# Varying a minibinder against emperor penguin myoglobin

The target was myoglobin from Aptenodytes forsteri.

Target sequence: GLNDQEWQQVLTMWGKVESDLAGHGHAVLMRLFKSHPETMDRFDKFRGLKTPDEMRGSEDMKKHGVTVLTLGQILKKKGHHEAELKPLSQTHATKHKVPVKYLEFISEAIMKVIAQKHASNFGADAQEAMKKALELFRNDMASKYKEFGFQG

Starting minibinder: MTREEIRALARKVLEEKLEKNKEKIERLLRENPNKAVTLWIFLDLETGEVNDLVQVIEDDPSIPPVIIDIKEEENDVMIFMRMIRQ

Computed backbone of the complex, before any changes:
Amino acid sequence: GLNDQEWQQVLTMWGKVESDLAGHGHAVLMRLFKSHPETMDRFDKFRGLKTPDEMRGSEDMKKHGVTVLTLGQILKKKGHHEAELKPLSQTHATKHKVPVKYLEFISEAIMKVIAQKHASNFGADAQEAMKKALELFRNDMASKYKEFGFQG
Amino acid sequence: MTREEIRALARKVLEEKLEKNKEKIERLLRENPNKAVTLWIFLDLETGEVNDLVQVIEDDPSIPPVIIDIKEEENDVMIFMRMIRQ
């Protein structure tokens, strides 16, 4: 788990993400698709994107990116997130069918976007803390997936 | 890299990924005569990683039969090619 100092570093950095959730969320989805384009098939509404300019300018990607970054509400629980995680894991397992591997890809994208947009404020200690927080989230989601019988 | 070098690299990568996906694209075009086949290519300029995706999408007859669009952003290049059976 994370200690109090590590959680403080996570939440301080996440405050910067929240100053522009749409911009960060869009960048996260763009990074995800760049590194793992097969994930685009999970987003039926984005299959109509017909050009790079449409992808970069998509209001639907911005809106969905904000939804992806509602993860911040879970981070604010500092690991005490059972109540928040349960409905999220159920939706992801049963409705969206999001494998655990894709959660790893999204975590990587989040780390890269934060590093790119906030390089001067995202030093080694903050990066390690954020990595640990995202790993905790993924591990707890994977456990919930097993409880629901989702292979993830 | 200069803009000219990036464009040359993007063209080379497009040629490579078209050859890699040639049989799949030809098959999908035959199997989906009223639809379009698209090739997305994502080139990471920092790492050199290249990833691609072939999709079948609904056709838009207002768009020319073959479109190639290459867009440069801060640290990456997106290449998009749309193909239909003539």

All structures and outcomes described here were computed, and none was measured in the lab.

## Trial 1: D69M and M78Q

The starting design was the first template, the best design so far against which edits were judged. Its Asp69, on strand 3, lay against target Pro52, near the like-charged Asp53. Binder Met78, on strand 4, touched target Met30, Pro52 and Arg56.

The pair was predicted to be tolerated, without gain, so the template stayed. Met69 touched target Pro52, Asp53 and Arg56, while Gln78 kept only Pro52, and binder Gln55 lost its hydrogen bond to target Asp41. Relief from charge repulsion may have offset those losses.

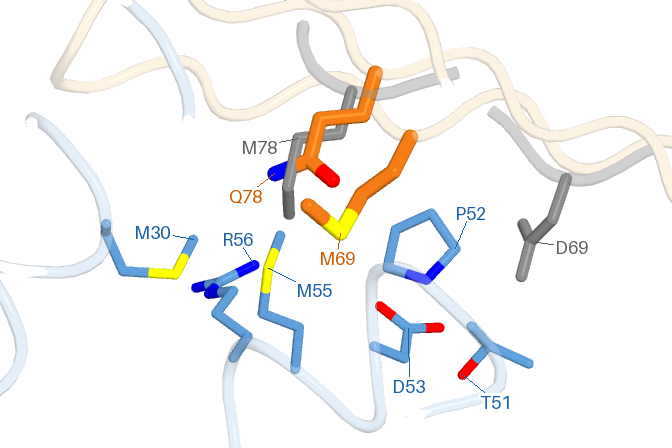
D69M and M78Q, with old side chains in gray, new ones in orange and target residues, including Met30, Pro52, Asp53 and Arg56, in blue. Each close-up shows one of several predicted models, with close polar atoms joined by dashes; some don't hold up in repeat predictions, and the text doesn't count them.

## Trial 2: F42Q, N51D and E73M

Binder Phe42, on strand 1, sat among target Lys34, Pro37, Met40 and Met55. On strand 2, Asn51 hydrogen-bonded to the backbone of target Lys34 and Ser35, while the binder's loop residue Glu73 formed a salt bridge with target Arg56.

The modelled interface deteriorated sharply, and the variant could not be placed reliably. Losing aromatic packing, a hydrogen-bond donor or a charge pair could each have contributed.

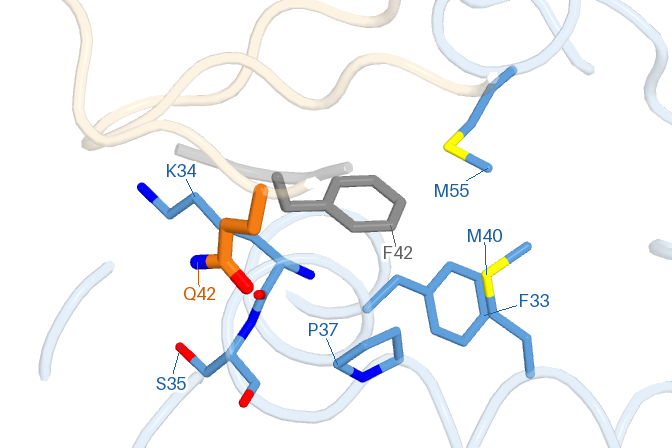
F42Q, overlaid on the template's pose, near target Lys34, Pro37, Met40 and Met55.

## Trial 3: W40M and I84K

Binder Trp40, on strand 1, rested against target Met40, Thr51, Pro52 and Met55. Ile84, in a binder loop, had no consistent target contact.

These edits were predicted to be severely damaging, leaving the binding geometry uncertain. This template may have relied on the broad tryptophan ring, but an indirect effect of the new lysine was also possible.

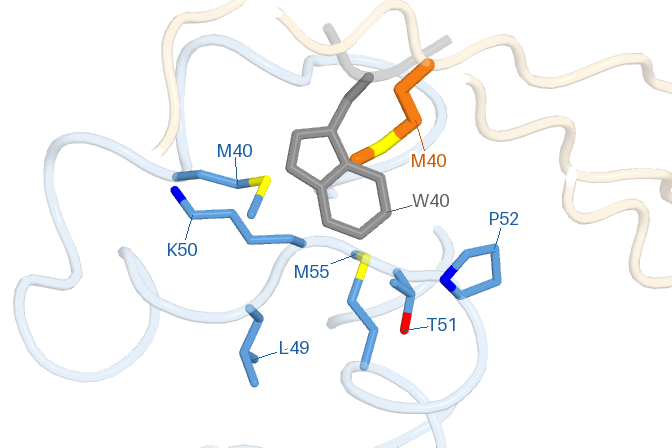
W40M beside target Met40, Thr51, Pro52 and Met55.

## Trial 4: I57L and E73M

Ile57, on binder strand 2, only grazed target Arg47, whereas binder Glu73 paired with target Arg56.

A steep deterioration of the modelled interface followed, with no dependable pose. E73M had now appeared in two poor variants, suggesting that its salt bridge mattered in this template, though the edit was never tested alone.

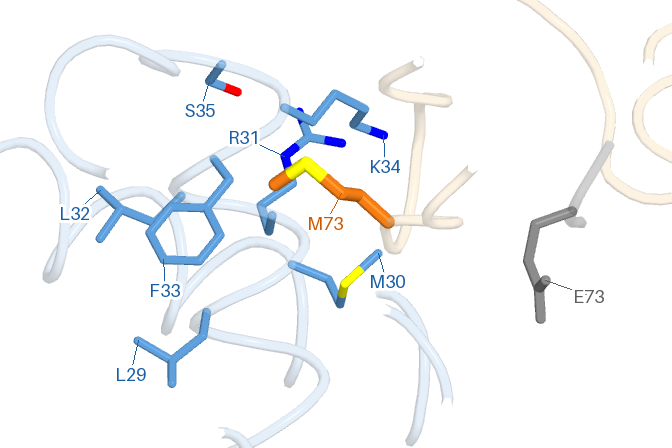
E73M, superimposed on the template's pose, with target Met30, Arg31 and Lys34.

## Trial 5: W40Y and Q55R

Binder Trp40, which covered target Met40, Thr51, Pro52 and Met55, became a smaller aromatic. Binder Gln55, hydrogen-bonded from strand 2 to target Asp41, took on a positive charge.

The modelled interface improved greatly, and this variant became the template. Tyr40 hydrogen-bonded to the backbone of target Leu49, and Arg55 lay against target Asp41 in a salt bridge. Elsewhere, binder Glu74 paired with target Arg56 and binder Phe80 reached target Thr51, although binder Asp44 and Asp60 each lost a salt bridge. An exposed loop backbone suits a hydroxyl partner and a carboxylate suits arginine, so either edit could have driven the gain.

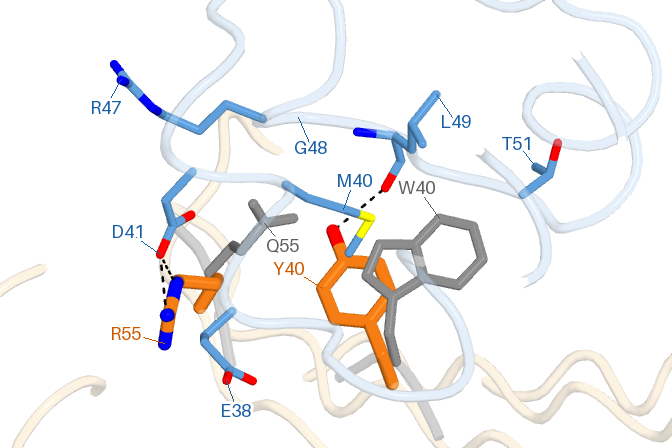
W40Y and Q55R with target Met40, Asp41, Arg47 and Leu49.

## Trial 6: Y40E and M78Y

In the new template, Tyr40 bonded to the backbone of target Leu49, and binder Met78 leaned on target Pro52 and Arg56.

The combination was predicted to be highly damaging, and no credible pose emerged. Glutamate may have been unwelcome near backbone carbonyls and nonpolar side chains, or a rigid tyrosine may not have fitted where flexible methionine had.

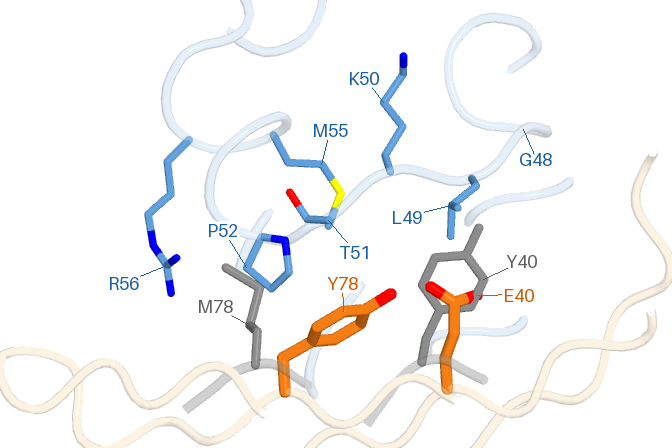
Y40E and M78Y near target Leu49, Pro52, Met55 and Arg56.

## Trial 7: E49S and D52L

Both positions lay on binder strand 2, where Glu49 brushed target Ser35 and Asp52 brushed target Pro37.

The modelled interface held steady, and the template was kept. Ser49 had no lasting contact, Leu52 remained marginal, and binder Phe80 added target Met55. Neither acid seemed to contribute much from the rim of the site.

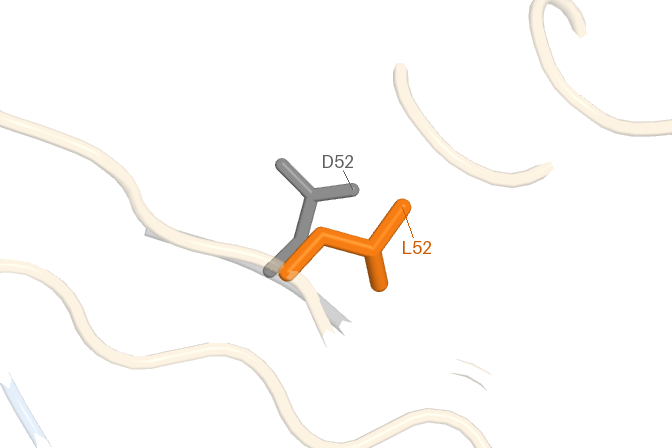
D52L, with no target residue close enough to be drawn.

## Trial 8: Y40R and R55I

These edits replaced binder Tyr40, the partner of the target's Leu49 backbone, and binder Arg55, the partner of target Asp41.

Heavy damage to the interface was predicted, with no trustworthy placement. The ring and hydroxyl of tyrosine were gone along with a salt bridge, and a charge at binder position 40 may have been hard to accommodate. The two edits could not be separated here.

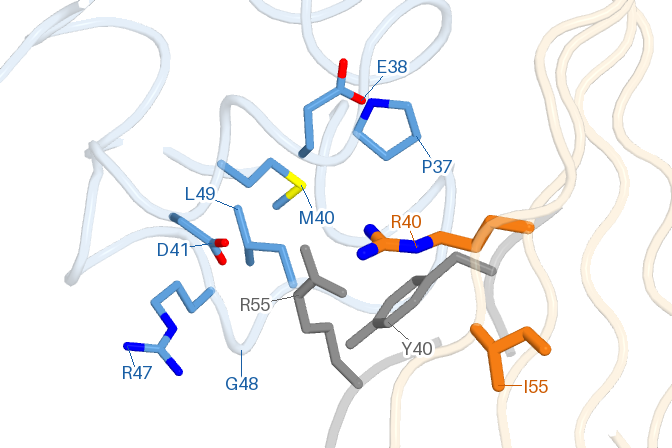
Y40R and R55I beside target Met40, Asp41, Arg47 and Leu49.

## Trial 9: Y40M, L53K and K71S

Binder Tyr40 bonded to the target's Leu49 backbone, and Leu53, on binder strand 2, touched target Pro37. On strand 3, Lys71 pressed against target Arg56, putting two positive charges together.

The trio was predicted to be advantageous and was carried forward as the template. Binder Met40 packed against the target's own Met40. Lys53 lay along target Pro37 and Met40 and formed a salt bridge with Asp41, while binder Arg55 left that acid for the backbone of target Arg47. Ser71 scarcely reached target Arg56, and binder Glu74 gained a hydrogen bond to target Gln116.

Lysine's nonpolar stem and charged tip plausibly suited this mixed patch, and serine probably eased repulsion, but no edit was isolated. Methionine at binder position 40 had accompanied a poor result in trial 3, so its effect may depend on its neighbours, or I84K may have been responsible there.

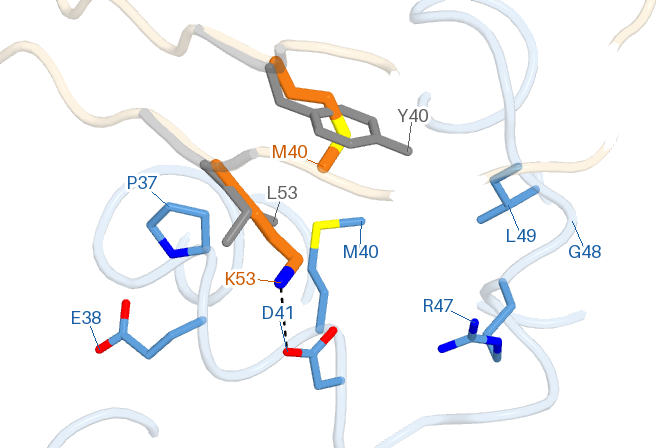
L53K and Y40M with target Pro37, Met40, Asp41 and Leu49.

## Trial 10: K53L, I57V and S71D

The template's Lys53 spanned target Pro37, Met40 and Asp41. Binder Ile57 now touched target Lys50, and binder Ser71 skimmed target Arg56.

With the modelled interface about level, the template remained. Leu53 touched the same three residues, Val57 kept its contact, and Asp71 stayed peripheral. Binder Arg55 resumed its salt bridge with target Asp41, perhaps compensating for the lysine, while binder Asp76 and Met78 lost hold of target Arg56.

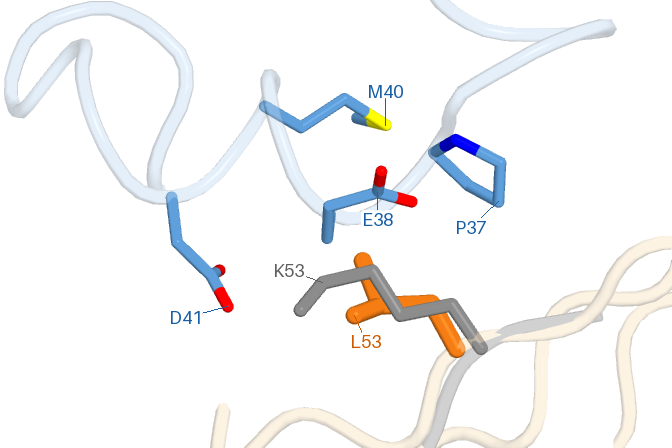
K53L against target Pro37, Glu38, Met40 and Asp41.

## Trial 11: K53N, R55P and E74P

Binder Lys53 paired with target Asp41, binder Arg55 bonded to the target's Arg47 backbone, and Glu74 reached target Gln116 from a binder loop.

Together the edits were predicted to be tolerated, though they were not adopted. Asn53 hydrogen-bonded to target Asp41 and the Pro37 backbone, while both prolines made only glancing contact. The asparagine's bonds, with new packing of binder Asp76 and Met78 on target Lys34, may have balanced the losses.

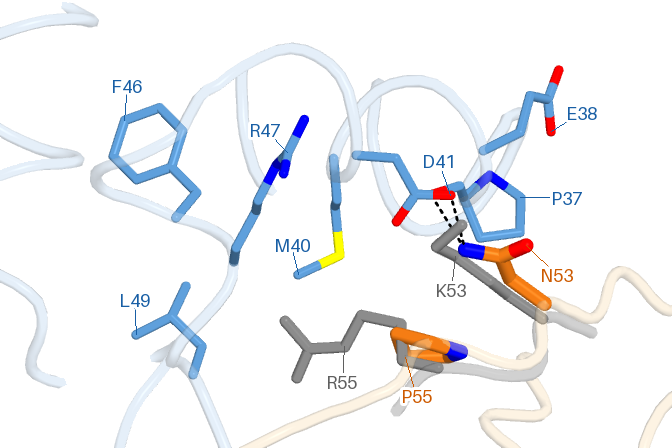
K53N and R55P near target Pro37, Asp41 and Arg47.

## Trial 12: K17V, T38Q and R55I

Neither Lys17, on binder helix 1, nor Thr38, on strand 1, had a stable target contact. Binder Arg55 bonded to the backbone of target Arg47.

The predicted effect was neutral, leaving the template in place. Val17 stayed out of contact and Ile55 only grazed target Arg47, but binder Gln38 bonded to the target's Leu49 backbone and touched Lys50. One backbone bond may have replaced another. Tolerance of R55I here also cast suspicion on Y40R in trial 8, although the templates differed.

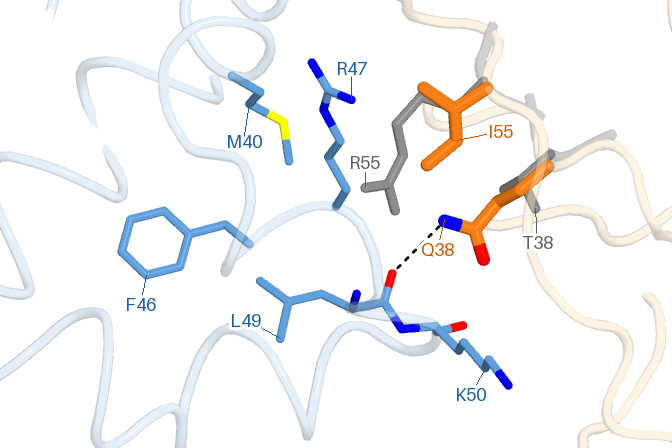
R55I and T38Q with target Arg47, Leu49 and Lys50.

## Trial 13: D69E, D76W and F80I

Binder Asp69 touched target Pro52 and paired with Arg56. On binder strand 4, Asp76 formed salt bridges with target Lys34 and Arg56, and Phe80 covered target Lys50, Thr51, Pro52 and Met55.

The modelled interface deteriorated badly, leaving no reliable structure to inspect. Plausible causes included replacing an acid between two positive residues with a bulky ring, and exchanging a broad aromatic face for a smaller, branched side chain.

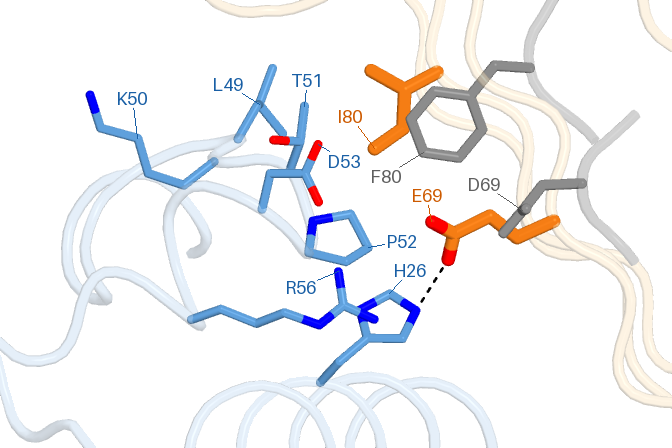
D69E and F80I beside target Lys50, Thr51, Pro52, Asp53 and Arg56.

## Trial 14: N51Q, D52V and S71W

Binder Asn51 bonded to the backbone of target Lys34 and nestled against Ser35 and Pro37. Binder Asp52 and Ser71 lightly touched target Pro37 and Arg56, respectively.

This set was predicted to be strongly damaging, and its pose was unresolved. Since binder position 52 had accepted leucine, the likelier causes were a glutamine too long for the backbone bond or a tryptophan too large for its space.

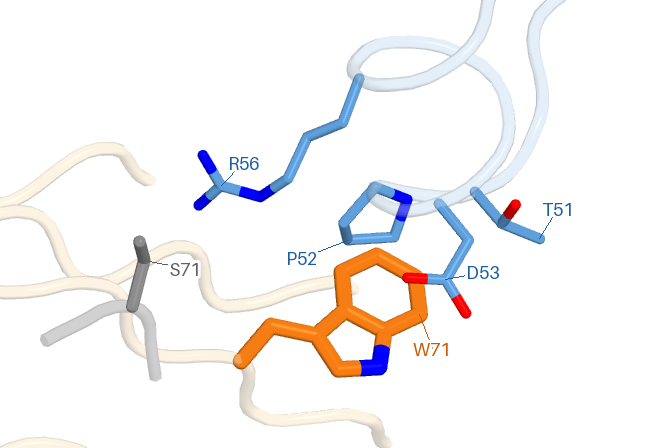
S71W, laid onto the template's pose, near target Pro52, Asp53 and Arg56.

## Trial 15: K53L, D59Y and S71D

Binder Lys53 held its salt bridge to target Asp41. Asp59, in a binder loop, just reached target Lys50, as binder Ser71 did target Arg56.

The modelled interface neither improved nor deteriorated appreciably, and the template stood. Tyr59 found no steady partner and Asp71 remained marginal. As in trial 10, Leu53 packed against target Pro37, Met40 and Asp41 while binder Arg55 took over the salt bridge, suggesting that these neighbours could cover for each other.

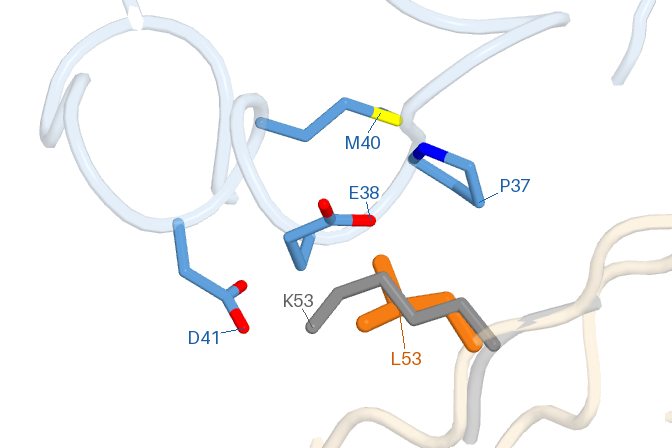
K53L alongside target Pro37, Glu38, Met40 and Asp41.

## Trial 16: D52E, K53Y and I57V

Along binder strand 2, Asp52 brushed target Pro37, Lys53 engaged target Pro37, Met40 and Asp41, and Ile57 rested on target Lys50.

The edits were predicted to be tolerated, but did not displace the template. Tyr53 lay over target Pro37, Glu38 and Asp41 and hydrogen-bonded to the last, while binder Glu52 and Val57 made only faint contact. Tyrosine apparently offered another way to combine packing with a polar tip.

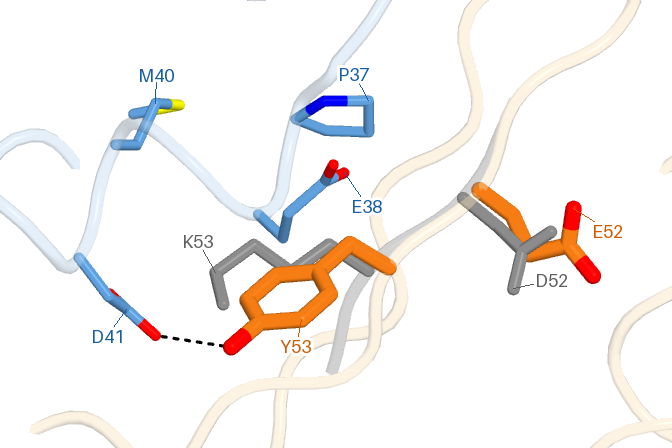
K53Y and D52E with target Pro37, Glu38, Met40 and Asp41.

## What this target wants from a binder

The best design came from trial 9, with a modelled interface far better than the start's. It carried W40M, L53K, Q55R and K71S.

Final sequence: MTREEIRALARKVLEEKLEKNKEKIERLLRENPNKAVTLMIFLDLETGEVNDKVRVIEDDPSIPPVIIDISEEENDVMIFMRMIRQ

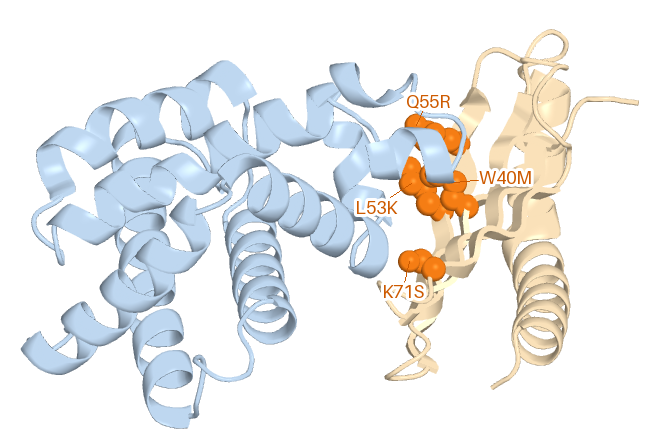
The final complex, with the target in pale blue, the binder in pale orange and side chains that differ from the start as orange spheres.

The predictions favored a sheet with a nonpolar centre: binder Phe42 against target Lys34 and Pro37, and binder Met78 and Phe80 around target Pro52. Binder position 40 accommodated tryptophan, tyrosine or methionine, depending on the accompanying edits.

Around that centre, they favored a short amide at binder position 51 for the target's Lys34 backbone, and acids at binder positions 44, 69 and 76 facing target Arg31, Lys34 and Arg56. Both improvements gave target Asp41 a positive partner, from binder position 53 or 55, though hydrogen bonds from asparagine or tyrosine at 53 served about as well. Small serine or aspartate suited binder position 71, near target Arg56.

The predictions argued against a charge at binder position 40, losing the rings at 42 or 80, altering Asn51, large aromatics at 71, 76 or 78, and E73M. Each of these was tested only alongside other edits, so they remain cautions rather than isolated causes.